Side-chain replacements in an antibody Fv against a MoaD/ThiS family protein

The binder covers a partly hydrophobic face of the target's β-sheet, a neighboring loop rich in charged residues, and part of the C-terminal tail. The target is a MoaD/ThiS family protein from Tissierellia, possibly one domain of it. All structures and binding changes described here are computed, not measured in the laboratory.

Target sequence: MIKTKVRFASYLQEITGAWEEAWQISDGSNIYELIDKLIACYGKKLEDAIYGEDGEQRPGLRILLNGRDIRFLDDEKLVLSNGDIVLILPVLAGG

Starting Fv: VH: EVKLEESGGGLVQPGGSMKLSCAASGFTFSDFVMDWVRQSPEKGLEWVAEISTENENYAIHYAESVKGRFTVSRDDSKSSVYLQMNSLRAEDTGIYYCSGDDGLYWGQGTLVTVSA VL: QVVLTQSPGIMSASPGEKVTITCSASSSVKDMYWFQQKPGTSPKLWIYSTNILESGVPARFRGSGSGTSYSLTISRMEAEDAATYYCQQYSNNQFTFGGGTKLEIK

In silico complex, binder last:
């Protein structure tokens, strides 16, 4: 088992009730398997916040692994390690 | 509102040194990888350096053109990232931007001119 | 490291014209990102993950491509689209940018 932290910002905190949680997941799991566990825990509100009707991640939603947007990472780099921090947030106003 | 503000640019002679700063607000700075990107008429946009989070032991990567001469650092308690530039050359002239969230947020840039 | 070559370097288009800007990579990359920059301003993320428009980007823009060949297309040129466009990729812990395409309105 590896231990990760998941952080939620903005309206995602309202869904989960927390800004940060500790999660345990099997060795070799990738970030999408973690997201599946989060959705199983928090239900359709979280699923709808992350995914559009087409099953794809919403353009306005960001998922960062250790500060890097997962869309930049090759598949092998999406495998989680002990101590990883996952941040789920909407695109912020500005810039 | 996310804001990034670079400072510290100016005129410097070849072989000289300069330190740039970037102050951030409107987001939890410590959660993000931070980058420096520069721009010149000759080369356009050129990535310079990045520094990762505490969780990644502040891992640092540099463009080959600046390796050994530039040092990136961050101070999460001040929500700031820095670029120490040594042994400056004419080709280092340009506008230096700090960037966060993989290019989603940019500052206004600070001009560095390396000229005799 | 991956070298990105944009074509053309500079071009003009009349209002309503279709515009295509290409970005060629020296080796295969996973995705391509596009930035728009107007004079006196910072770059703005315009298209990410090859084909997803950033919030506020007009629907006349389209991104496409795979492997080593990518493009940004404007179906009907508007005066406000005049800008410099940069492609960008991330691999091997490094970002690289294309040289830019300056798009002018006729």
């Amino acid at each position: 088992m590896i231990k990760t932290k998941v952080r939620f910002a903005s309206y995602l905190q309202e869904i989960t009730g927390a800004w940060e949680e500790a999660w345990q997941i099997s060795d070799g799991s990738n970030i999408y398997e973690l997201i599946d566990k989060l959705i199983a825990c928090y239900g359709k509100k979280l699923e709808d916040a992350i995914y559009g009707e087409d099953g794809e991640q919403r353009p306005g939603l960001r998922i960062l692994l250790n500060g890097r947007d997962i869309r930049f990472l090759d598949d092998e780099k999406l495998v989680l390690s002990n101590g990883d921090i996952v941040l789920i947030l909407p695109v912020l106003a500005g810039g | 509102e996310v804001k990034l503000e670079e400072s510290g640019g100016g005129l410097v002679q070849p072989g000289g040194s300069m330190k740039l700063s970037c102050a951030a607000s409107g987001f939890t700075f410590s959660d993000f990888v931070m980058d420096w990107v520069r721009q010149s008429p000759e080369k356009g946009l050129e990535w310079v350096a990045e520094i990762s989070t505490e969780n990644e032991n502040y891992a640092i990567h540099y463009a080959e053109s600046v390796k050994g001469r530039f040092t990136v650092s961050r101070d999460d308690s001040k929500s700031s990232v820095y670029l120490q530039m040594n042994s400056l050359r004419a080709e280092d002239t340009g506008i230096y931007y700090c960037s966060g969230d993989d290019g989603l947020y940019w500052g206004q840039g600070t001009l560095v001119t390396v000229s005799a | 490291q991956v070298v990105l070559t944009q074509s053309p370097g500079i071009m003009s288009a009349s209002p309503g014209e279709k515009v295509t800007i290409t970005c060629s990579a020296s080796s295969s990359v996973k995705d391509m990102y596009w930035f728009q920059q107007k004079p006196g301003t910072s770059p703005k993320l315009w298209i990410y993950s090859t084909n997803i428009l950033e919030s506020g980007v007009p629907a006349r823009f389209r991104g496409s491509g795979s492997g080593t060949s990518y493009s940004l297309t404007i179906s009907r040129m508007e005066a406000e689209d005049a800008a410099t466009y940069y492609c960008q990729q991330y691999s091997n812990n490094q970002f690289t940018f294309g040289g830019g395409t300056k798009l002018e309105i006729k």

Residues are numbered sequentially along each chain, not by an antibody convention. Each mutant is made from, and compared with, the best design so far.

Mutant 1. Light-chain Asp31, which grazes target Arg71 from CDR-L1, is changed to Lys. The predicted interface is about as stable as before, and the starting design stays. Lys31 hydrogen-bonds to the backbone of target Leu73, but light-chain Lys30 loses its own bond there, so the replacement may simply trade one donor for another.

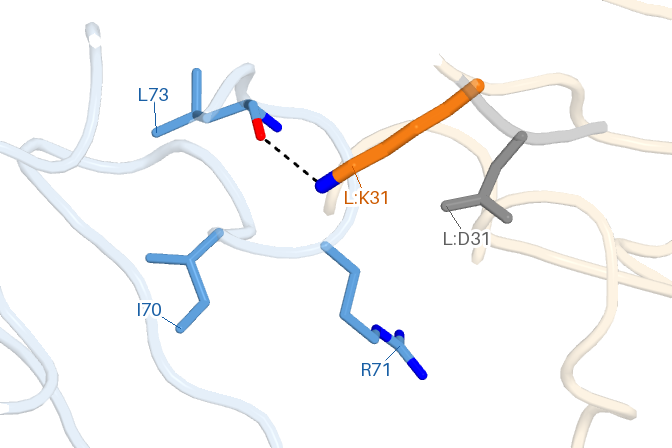
Light-chain Asp31 to Lys near target Arg71 and Leu73, with the old side chain gray, the new one orange and target residues blue. Dashes in these pictures mark polar contacts in a single prediction; the text counts only contacts that most of the models share.

Mutant 2. In CDR-L3, light-chain Asn93 goes to Gly and Phe95 to Leu. Asn93 only brushes target Lys77, while Phe95 rests against target Phe72. Given these replacements, the Fv is expected to bind worse. No reliable complex is predicted, so new contacts are unknown. Lost aromatic packing and a more flexible loop are both possible causes.

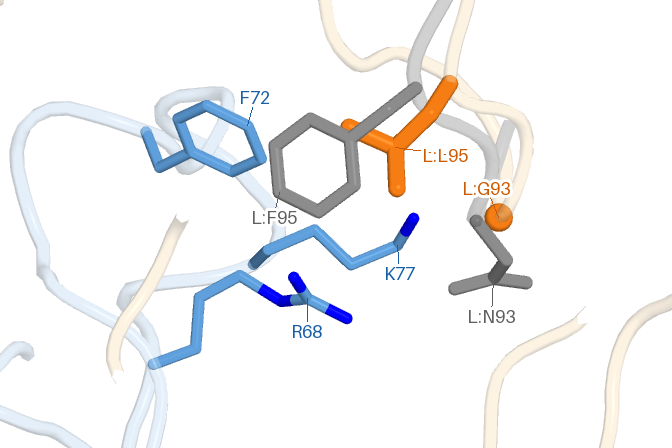
Light-chain Phe95 to Leu and Asn93 to Gly, with target Arg68, Phe72 and Lys77.

Mutant 3. CDR-H3 takes heavy-chain Asp102 to Trp, Leu104 to Asp and Tyr105 to His. On the target, Asp102 pairs with Arg68, bonds to the Asp69 backbone and touches Phe72; Leu104 contacts Val91, and Tyr105 bonds to the Leu92 backbone. The combination reduces predicted binding and leaves the placement of the Fv uncertain. Tryptophan may be too bulky here, but no replacement can be singled out.

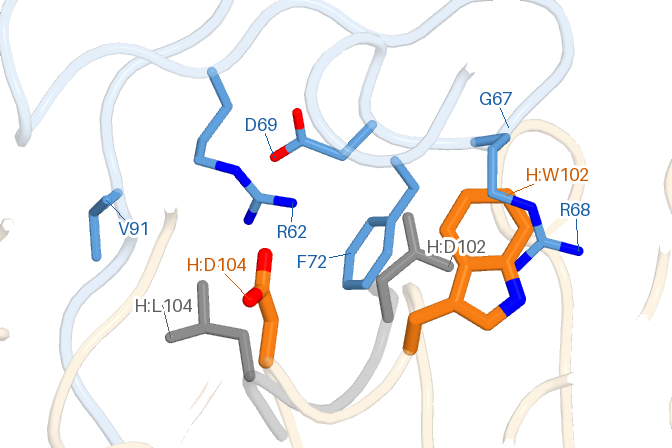
Heavy-chain Asp102 to Trp and Leu104 to Asp, overlaid on the earlier pose near target Arg62, Arg68, Phe72 and Val91.

Mutant 4. The replacements are heavy-chain Asp31 to Ser, heavy-chain Asn55 to Thr and light-chain Tyr90 to Val. Asp31 forms a salt bridge with target Arg7 and touches Leu87. Asn55 bonds to target Asn66 and the Gly83 backbone while lying against Ile85. Tyr90 bonds to target Arg68 and packs against it and Phe72. The expected effect on affinity is strongly detrimental, and no dependable structure emerges. Ser cannot form the salt bridge and Val lacks tyrosine's hydroxyl, so the two arginines plausibly lose partners together.

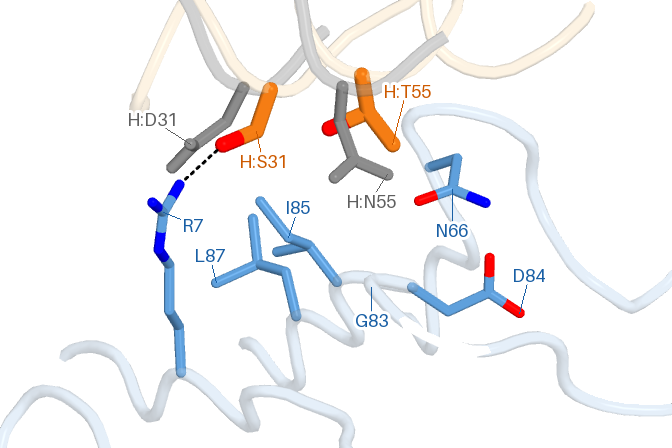
Heavy-chain Asn55 to Thr and Asp31 to Ser, with target Arg7, Asn66, Ile85 and Leu87.

Mutant 5. Heavy-chain Ser52, at the fringe of target Asn66, becomes Gly, and light-chain Tyr33, against target Phe72, becomes Ile. This is probably a worse binder by prediction. Ile33 still meets Phe72, while Gly52 makes no lasting contact. Heavy-chain Glu56 and Asp101 lose hydrogen bonds to target Asn66 and Arg62, respectively, suggesting that the pair unsettles neighboring contacts.

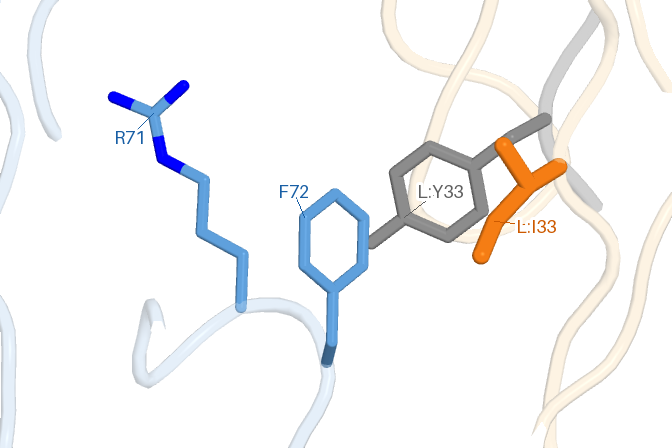
Light-chain Tyr33 to Ile, with target Arg71 and Phe72.

Mutant 6. Heavy-chain Gly26 goes to Tyr, heavy-chain Asn55 to Phe and light-chain Tyr90 to Glu. Gly26 skims target Leu92, Asn55 bonds to target Asn66 and Gly83, and Tyr90 lies against target Arg68 and Phe72. The computed verdict on binding is strongly unfavorable, with no trustworthy pose. Phe may crowd the site at position 55, and Glu, though opposite in charge to Arg68, cannot supply an aromatic face.

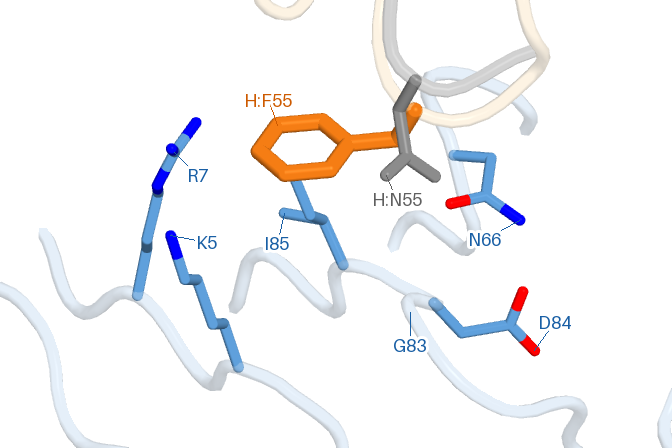
Heavy-chain Asn55 to Phe, overlaid on the earlier pose near target Asn66, Gly83 and Ile85.

Mutant 7. Heavy-chain Asp31, the partner of target Arg7, becomes Lys; heavy-chain Asn55, beside target Asn66 and Ile85, becomes Trp; and light-chain Asn93, near target Lys77, becomes Gln. The modelled interface is far less stable and has no well-defined arrangement. A positive charge facing Arg7 and a large ring at position 55 are both plausible liabilities.

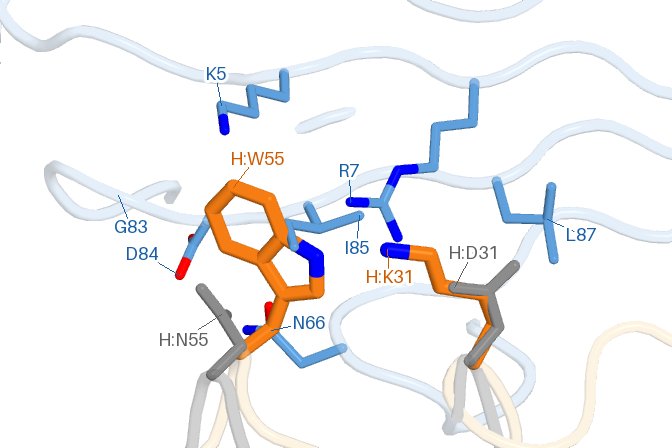
Heavy-chain Asn55 to Trp and Asp31 to Lys, overlaid on the earlier pose near target Arg7, Asn66 and Ile85.

Mutant 8. Heavy-chain Asp102 goes to Pro, light-chain Glu54 to Val and light-chain Gln94 to Pro. Asp102 engages target Arg68, Asp69 and Phe72, Glu54 grazes target Val91, and Gln94 has no consistent contact. With these changes the Fv is expected to bind much worse, and it cannot be placed with confidence. Removing two acids near an arginine-rich surface could be responsible, as could a proline distorting CDR-L3.

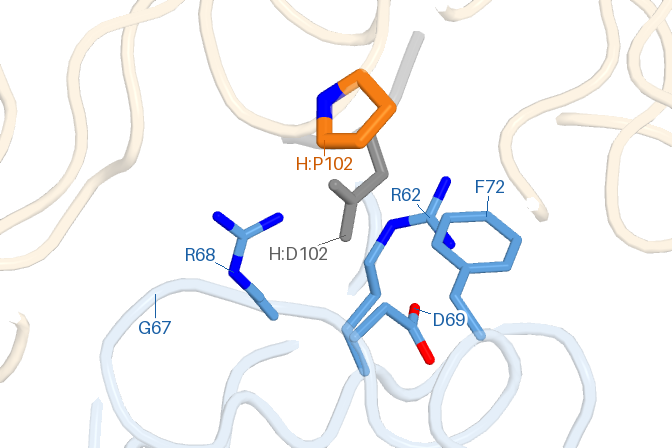
Heavy-chain Asp102 to Pro, with target Arg68, Asp69 and Phe72.

Mutant 9. Heavy-chain Asp31 to Arg is combined with heavy-chain Asn55 to Glu. The old residues contact target Arg7 and Asn66, respectively. The pair sharply reduces predicted binding, again without a credible complex. Each replacement may bring like charges together, Arg31 with target Arg7 and Glu55 with the nearby target Asp84.

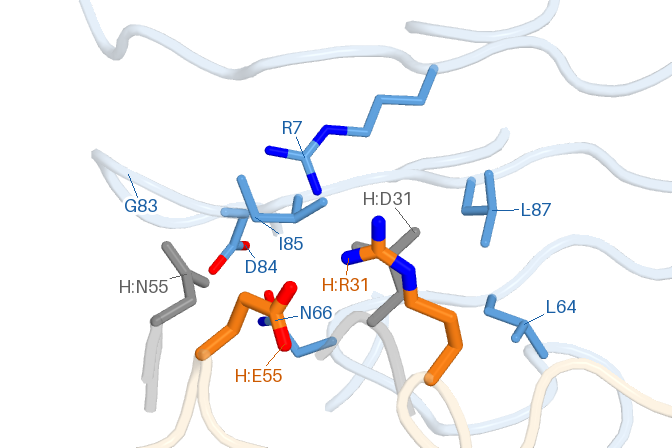
Heavy-chain Asn55 to Glu and Asp31 to Arg, with target Arg7, Asn66 and Asp84.

Mutant 10. Heavy-chain Asn55 goes to Thr, Asp101 to Leu and Leu104 to Ala. On the target, Asn55 contacts Asn66, Gly83 and Ile85, Asp101 forms a salt bridge with Arg62, and Leu104 touches Val91. The predicted effect on affinity is beneficial, and all three are carried forward. Thr55 keeps the Asn66 bond and Ile85 contact, Leu101 packs against target Leu64 and Val91, and Ala104 makes only glancing contacts. Target Arg62 now pairs with light-chain Glu54. Covering hydrophobic surface while preserving a partner for Arg62 may explain the gain, although the replacements are not separated.

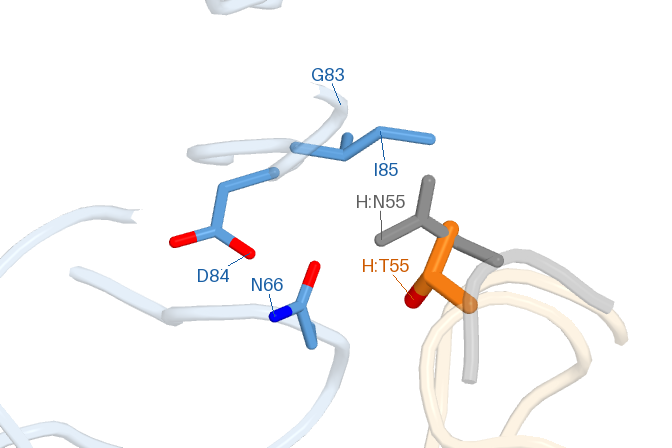
Heavy-chain Asn55 to Thr, with target Asn66, Gly83 and Ile85.

Mutant 11. The replacements are heavy-chain Val33 to Ile, heavy-chain Leu101 to Met and light-chain Ser49 to Arg. Val33 makes a backbone-to-backbone bond with target Gly67, Leu101 covers target Leu64 and Val91, and Ser49 bonds to target Arg71. The prediction points to a worse binder. Ile33 and Arg49 retain packing but lose those hydrogen bonds, and Met101 keeps Leu64 while exchanging Val91 for target Arg62 and Leu89. The lost bonds, or placing arginine against arginine, may account for the decline.

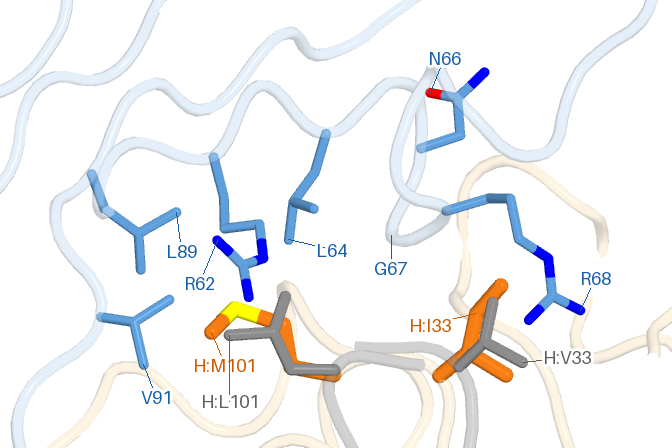
Heavy-chain Leu101 to Met and Val33 to Ile, with target Leu64, Gly67, Leu89 and Val91.

Mutant 12. Light-chain Asp31, still at the edge of target Arg71, is changed to Lys in the new background. The computed verdict on binding is unfavorable. Light-chain Lys30 again loses its bond to the target Leu73 backbone, but this time Lys31 only brushes Arg71 and does not take over. That uncompensated loss may explain the difference from mutant 1.

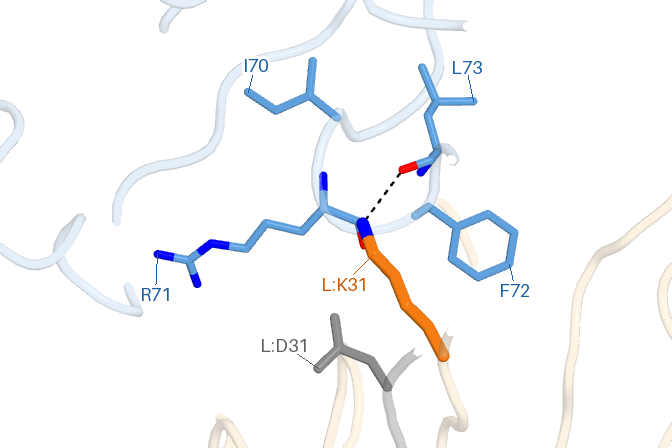
Light-chain Asp31 to Lys, with target Arg71, Phe72 and Leu73.

Mutant 13. Heavy-chain Glu56 becomes Ser. This CDR-H2 glutamate bonds to and packs against target Asn66, close to the like charge of target Asp84. The predicted interface is less stable. Ser56 scarcely reaches Asn66, and bonds from heavy-chain Thr53 to the Asn66 backbone and light-chain Tyr90 to target Arg68 also disappear. Glutamate's reach apparently outweighs any repulsion from Asp84.

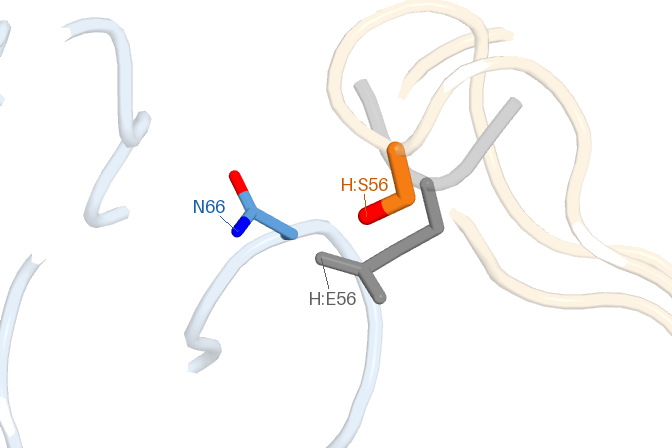
Heavy-chain Glu56 to Ser, with target Asn66.

Mutant 14. Heavy-chain Tyr105 goes to Phe and light-chain Tyr90 to Val. Tyr105 now just grazes target Val91, whereas Tyr90 bonds to target Arg68 and packs against it and Phe72. This Fv is expected to bind much worse. Phe105 settles against target Leu92, and Val90 keeps Phe72 but loses Arg68. Position 90 is the likelier cause, since mutants 4 and 6 also remove this tyrosine and fare similarly, though it is never changed alone.

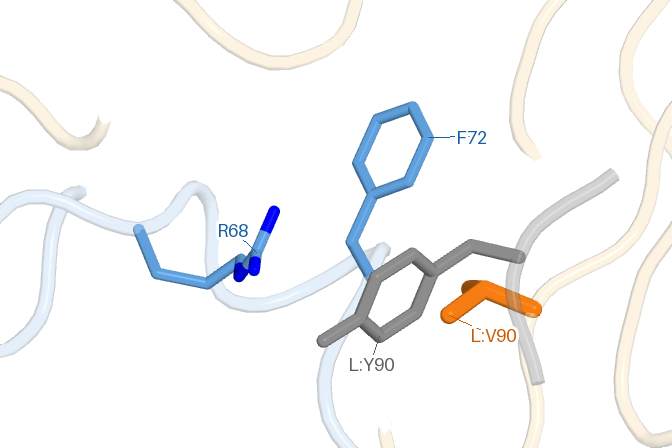
Light-chain Tyr90 to Val, with target Arg68 and Phe72.

Mutant 15. Heavy-chain Ser52 and Asp102 both become Thr. Ser52 skims target Asn66. Asp102 pairs with target Arg68, touches Phe72 and bonds to the backbone of Asp69, despite sharing its charge. The replacements reduce predicted binding. Thr52 barely reaches Arg68, and Thr102 retains only Phe72, so polar contacts seem to be surrendered with little in return.

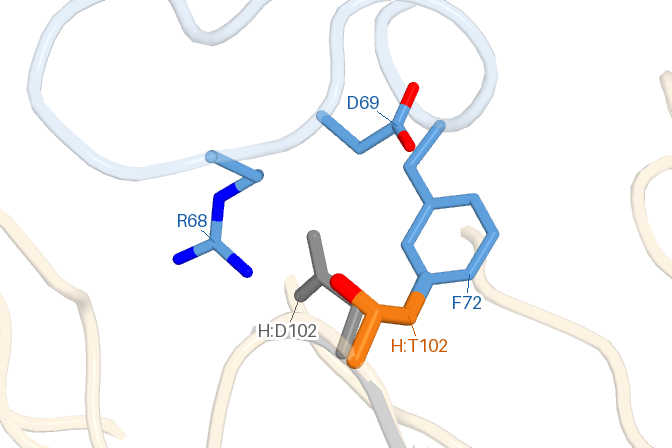
Heavy-chain Asp102 to Thr, with target Arg68, Asp69 and Phe72.

Mutant 16. Heavy-chain Asp102, the partner of target Arg68, again becomes Thr, now with heavy-chain Tyr105, near target Val91, changed to Asn. The expected effect on affinity is detrimental. Thr102 lies against target Asp69 and Phe72, and Asn105 brushes the target's tail. As in mutant 15, the lost salt bridge may matter in this background, and a new bond from light-chain Tyr48 to Asp69 does not appear to compensate.

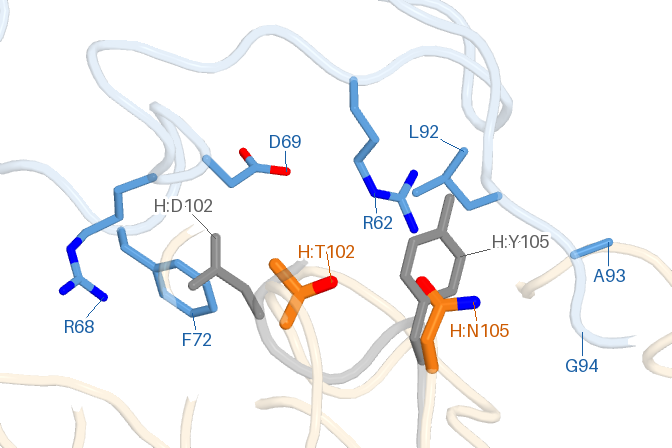
Heavy-chain Asp102 to Thr and Tyr105 to Asn, with target Arg68, Asp69, Phe72 and Leu92.

Mutant 17. Heavy-chain Ala104, in slight contact with target Arg62 and Val91, becomes Asp. The prediction points to a better binder, and the replacement is kept. Asp104 forms a salt bridge with Arg62 and packs against Val91, while heavy-chain Leu101 gains contact with Arg62. As the only change, Asp104 earns the credit, probably by giving Arg62 an acidic partner in CDR-H3 again. The same residue appears in mutant 3, but with different neighbors.

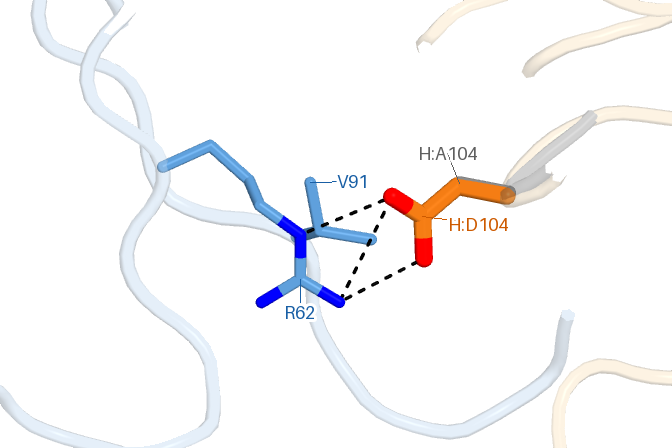
Heavy-chain Ala104 to Asp, with target Arg62 and Val91.

Mutant 18. Heavy-chain Asp102 goes to Pro and light-chain Asp31 to Lys. Asp102 contacts target Arg68, Asp69 and Phe72, while Asp31 grazes target Arg71. The computed verdict on binding is favorable, and both are kept. The Fv shifts on the target. Pro102 packs against Phe72, and Lys31 bonds to the target Leu73 backbone and pairs with target Asp75. Heavy-chain Glu56 gives up its Asn66 bond and pairs with Arg68, while heavy-chain Asp104 adds a salt bridge to Arg71. These new pairings may make Asp102 dispensable. Neither replacement is part of an improvement in earlier mutants, so the gain seems to depend on their combination or background.

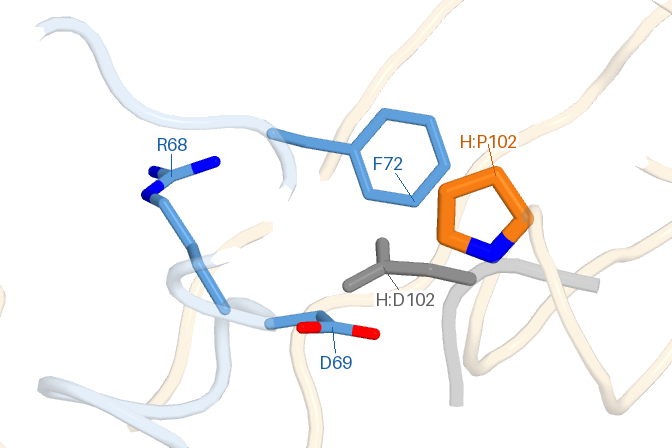
Heavy-chain Asp102 to Pro, with target Arg68, Asp69 and Phe72.

Mutant 18 is the best design overall, with a confidently modelled interface and far better predicted binding than the starting Fv. It carries heavy-chain Thr55, Leu101, Pro102 and Asp104, and light-chain Lys31.

Final Fv: VH: EVKLEESGGGLVQPGGSMKLSCAASGFTFSDFVMDWVRQSPEKGLEWVAEISTETENYAIHYAESVKGRFTVSRDDSKSSVYLQMNSLRAEDTGIYYCSGLPGDYWGQGTLVTVSA VL: QVVLTQSPGIMSASPGEKVTITCSASSSVKKMYWFQQKPGTSPKLWIYSTNILESGVPARFRGSGSGTSYSLTISRMEAEDAATYYCQQYSNNQFTFGGGTKLEIK

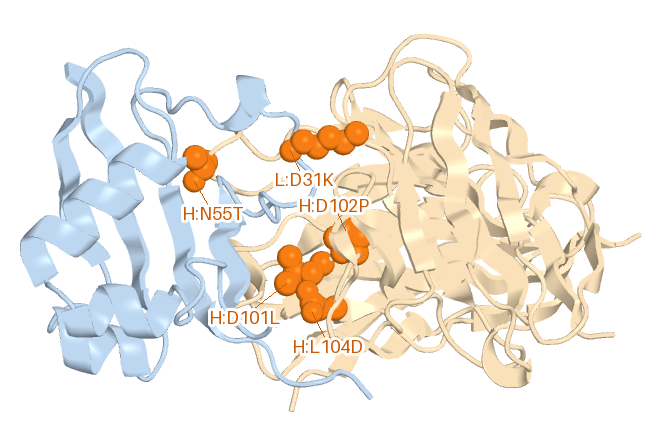
The final complex, with the target pale blue, the binder pale orange and side chains that differ from the start as orange spheres.

For this target, the predictions favor acidic partners for its arginines. Heavy-chain Asp31 meets target Arg7, heavy-chain Glu50 and Glu56 meet target Arg68, and heavy-chain Asp104 and light-chain Glu54 share target Arg62 and Arg71. Light-chain Tyr90 adds a hydroxyl and an aromatic face at Arg68.

Between these charges, the predictions favor nonpolar packing. Heavy-chain Phe32 and Leu101 cover the target's sheet around Leu64, while heavy-chain Pro102 and light-chain Tyr33, Phe35 and Leu45 surround target Phe72. A compact threonine at heavy-chain 55 suits target Ile85, and heavy-chain Val33 preserves the backbone bond to target Gly67. Lysine at light-chain 31 appears useful when the pose lets it reach target Asp75.

The designs predicted to fare worse suggest avoiding basic residues opposite the target's arginines, bulky or acidic residues at heavy-chain 55, a short side chain at heavy-chain 56, and loss of light-chain Tyr90, though most of these changes are tested only in combination. Giving up a salt bridge is favored only where another acid takes over the arginine.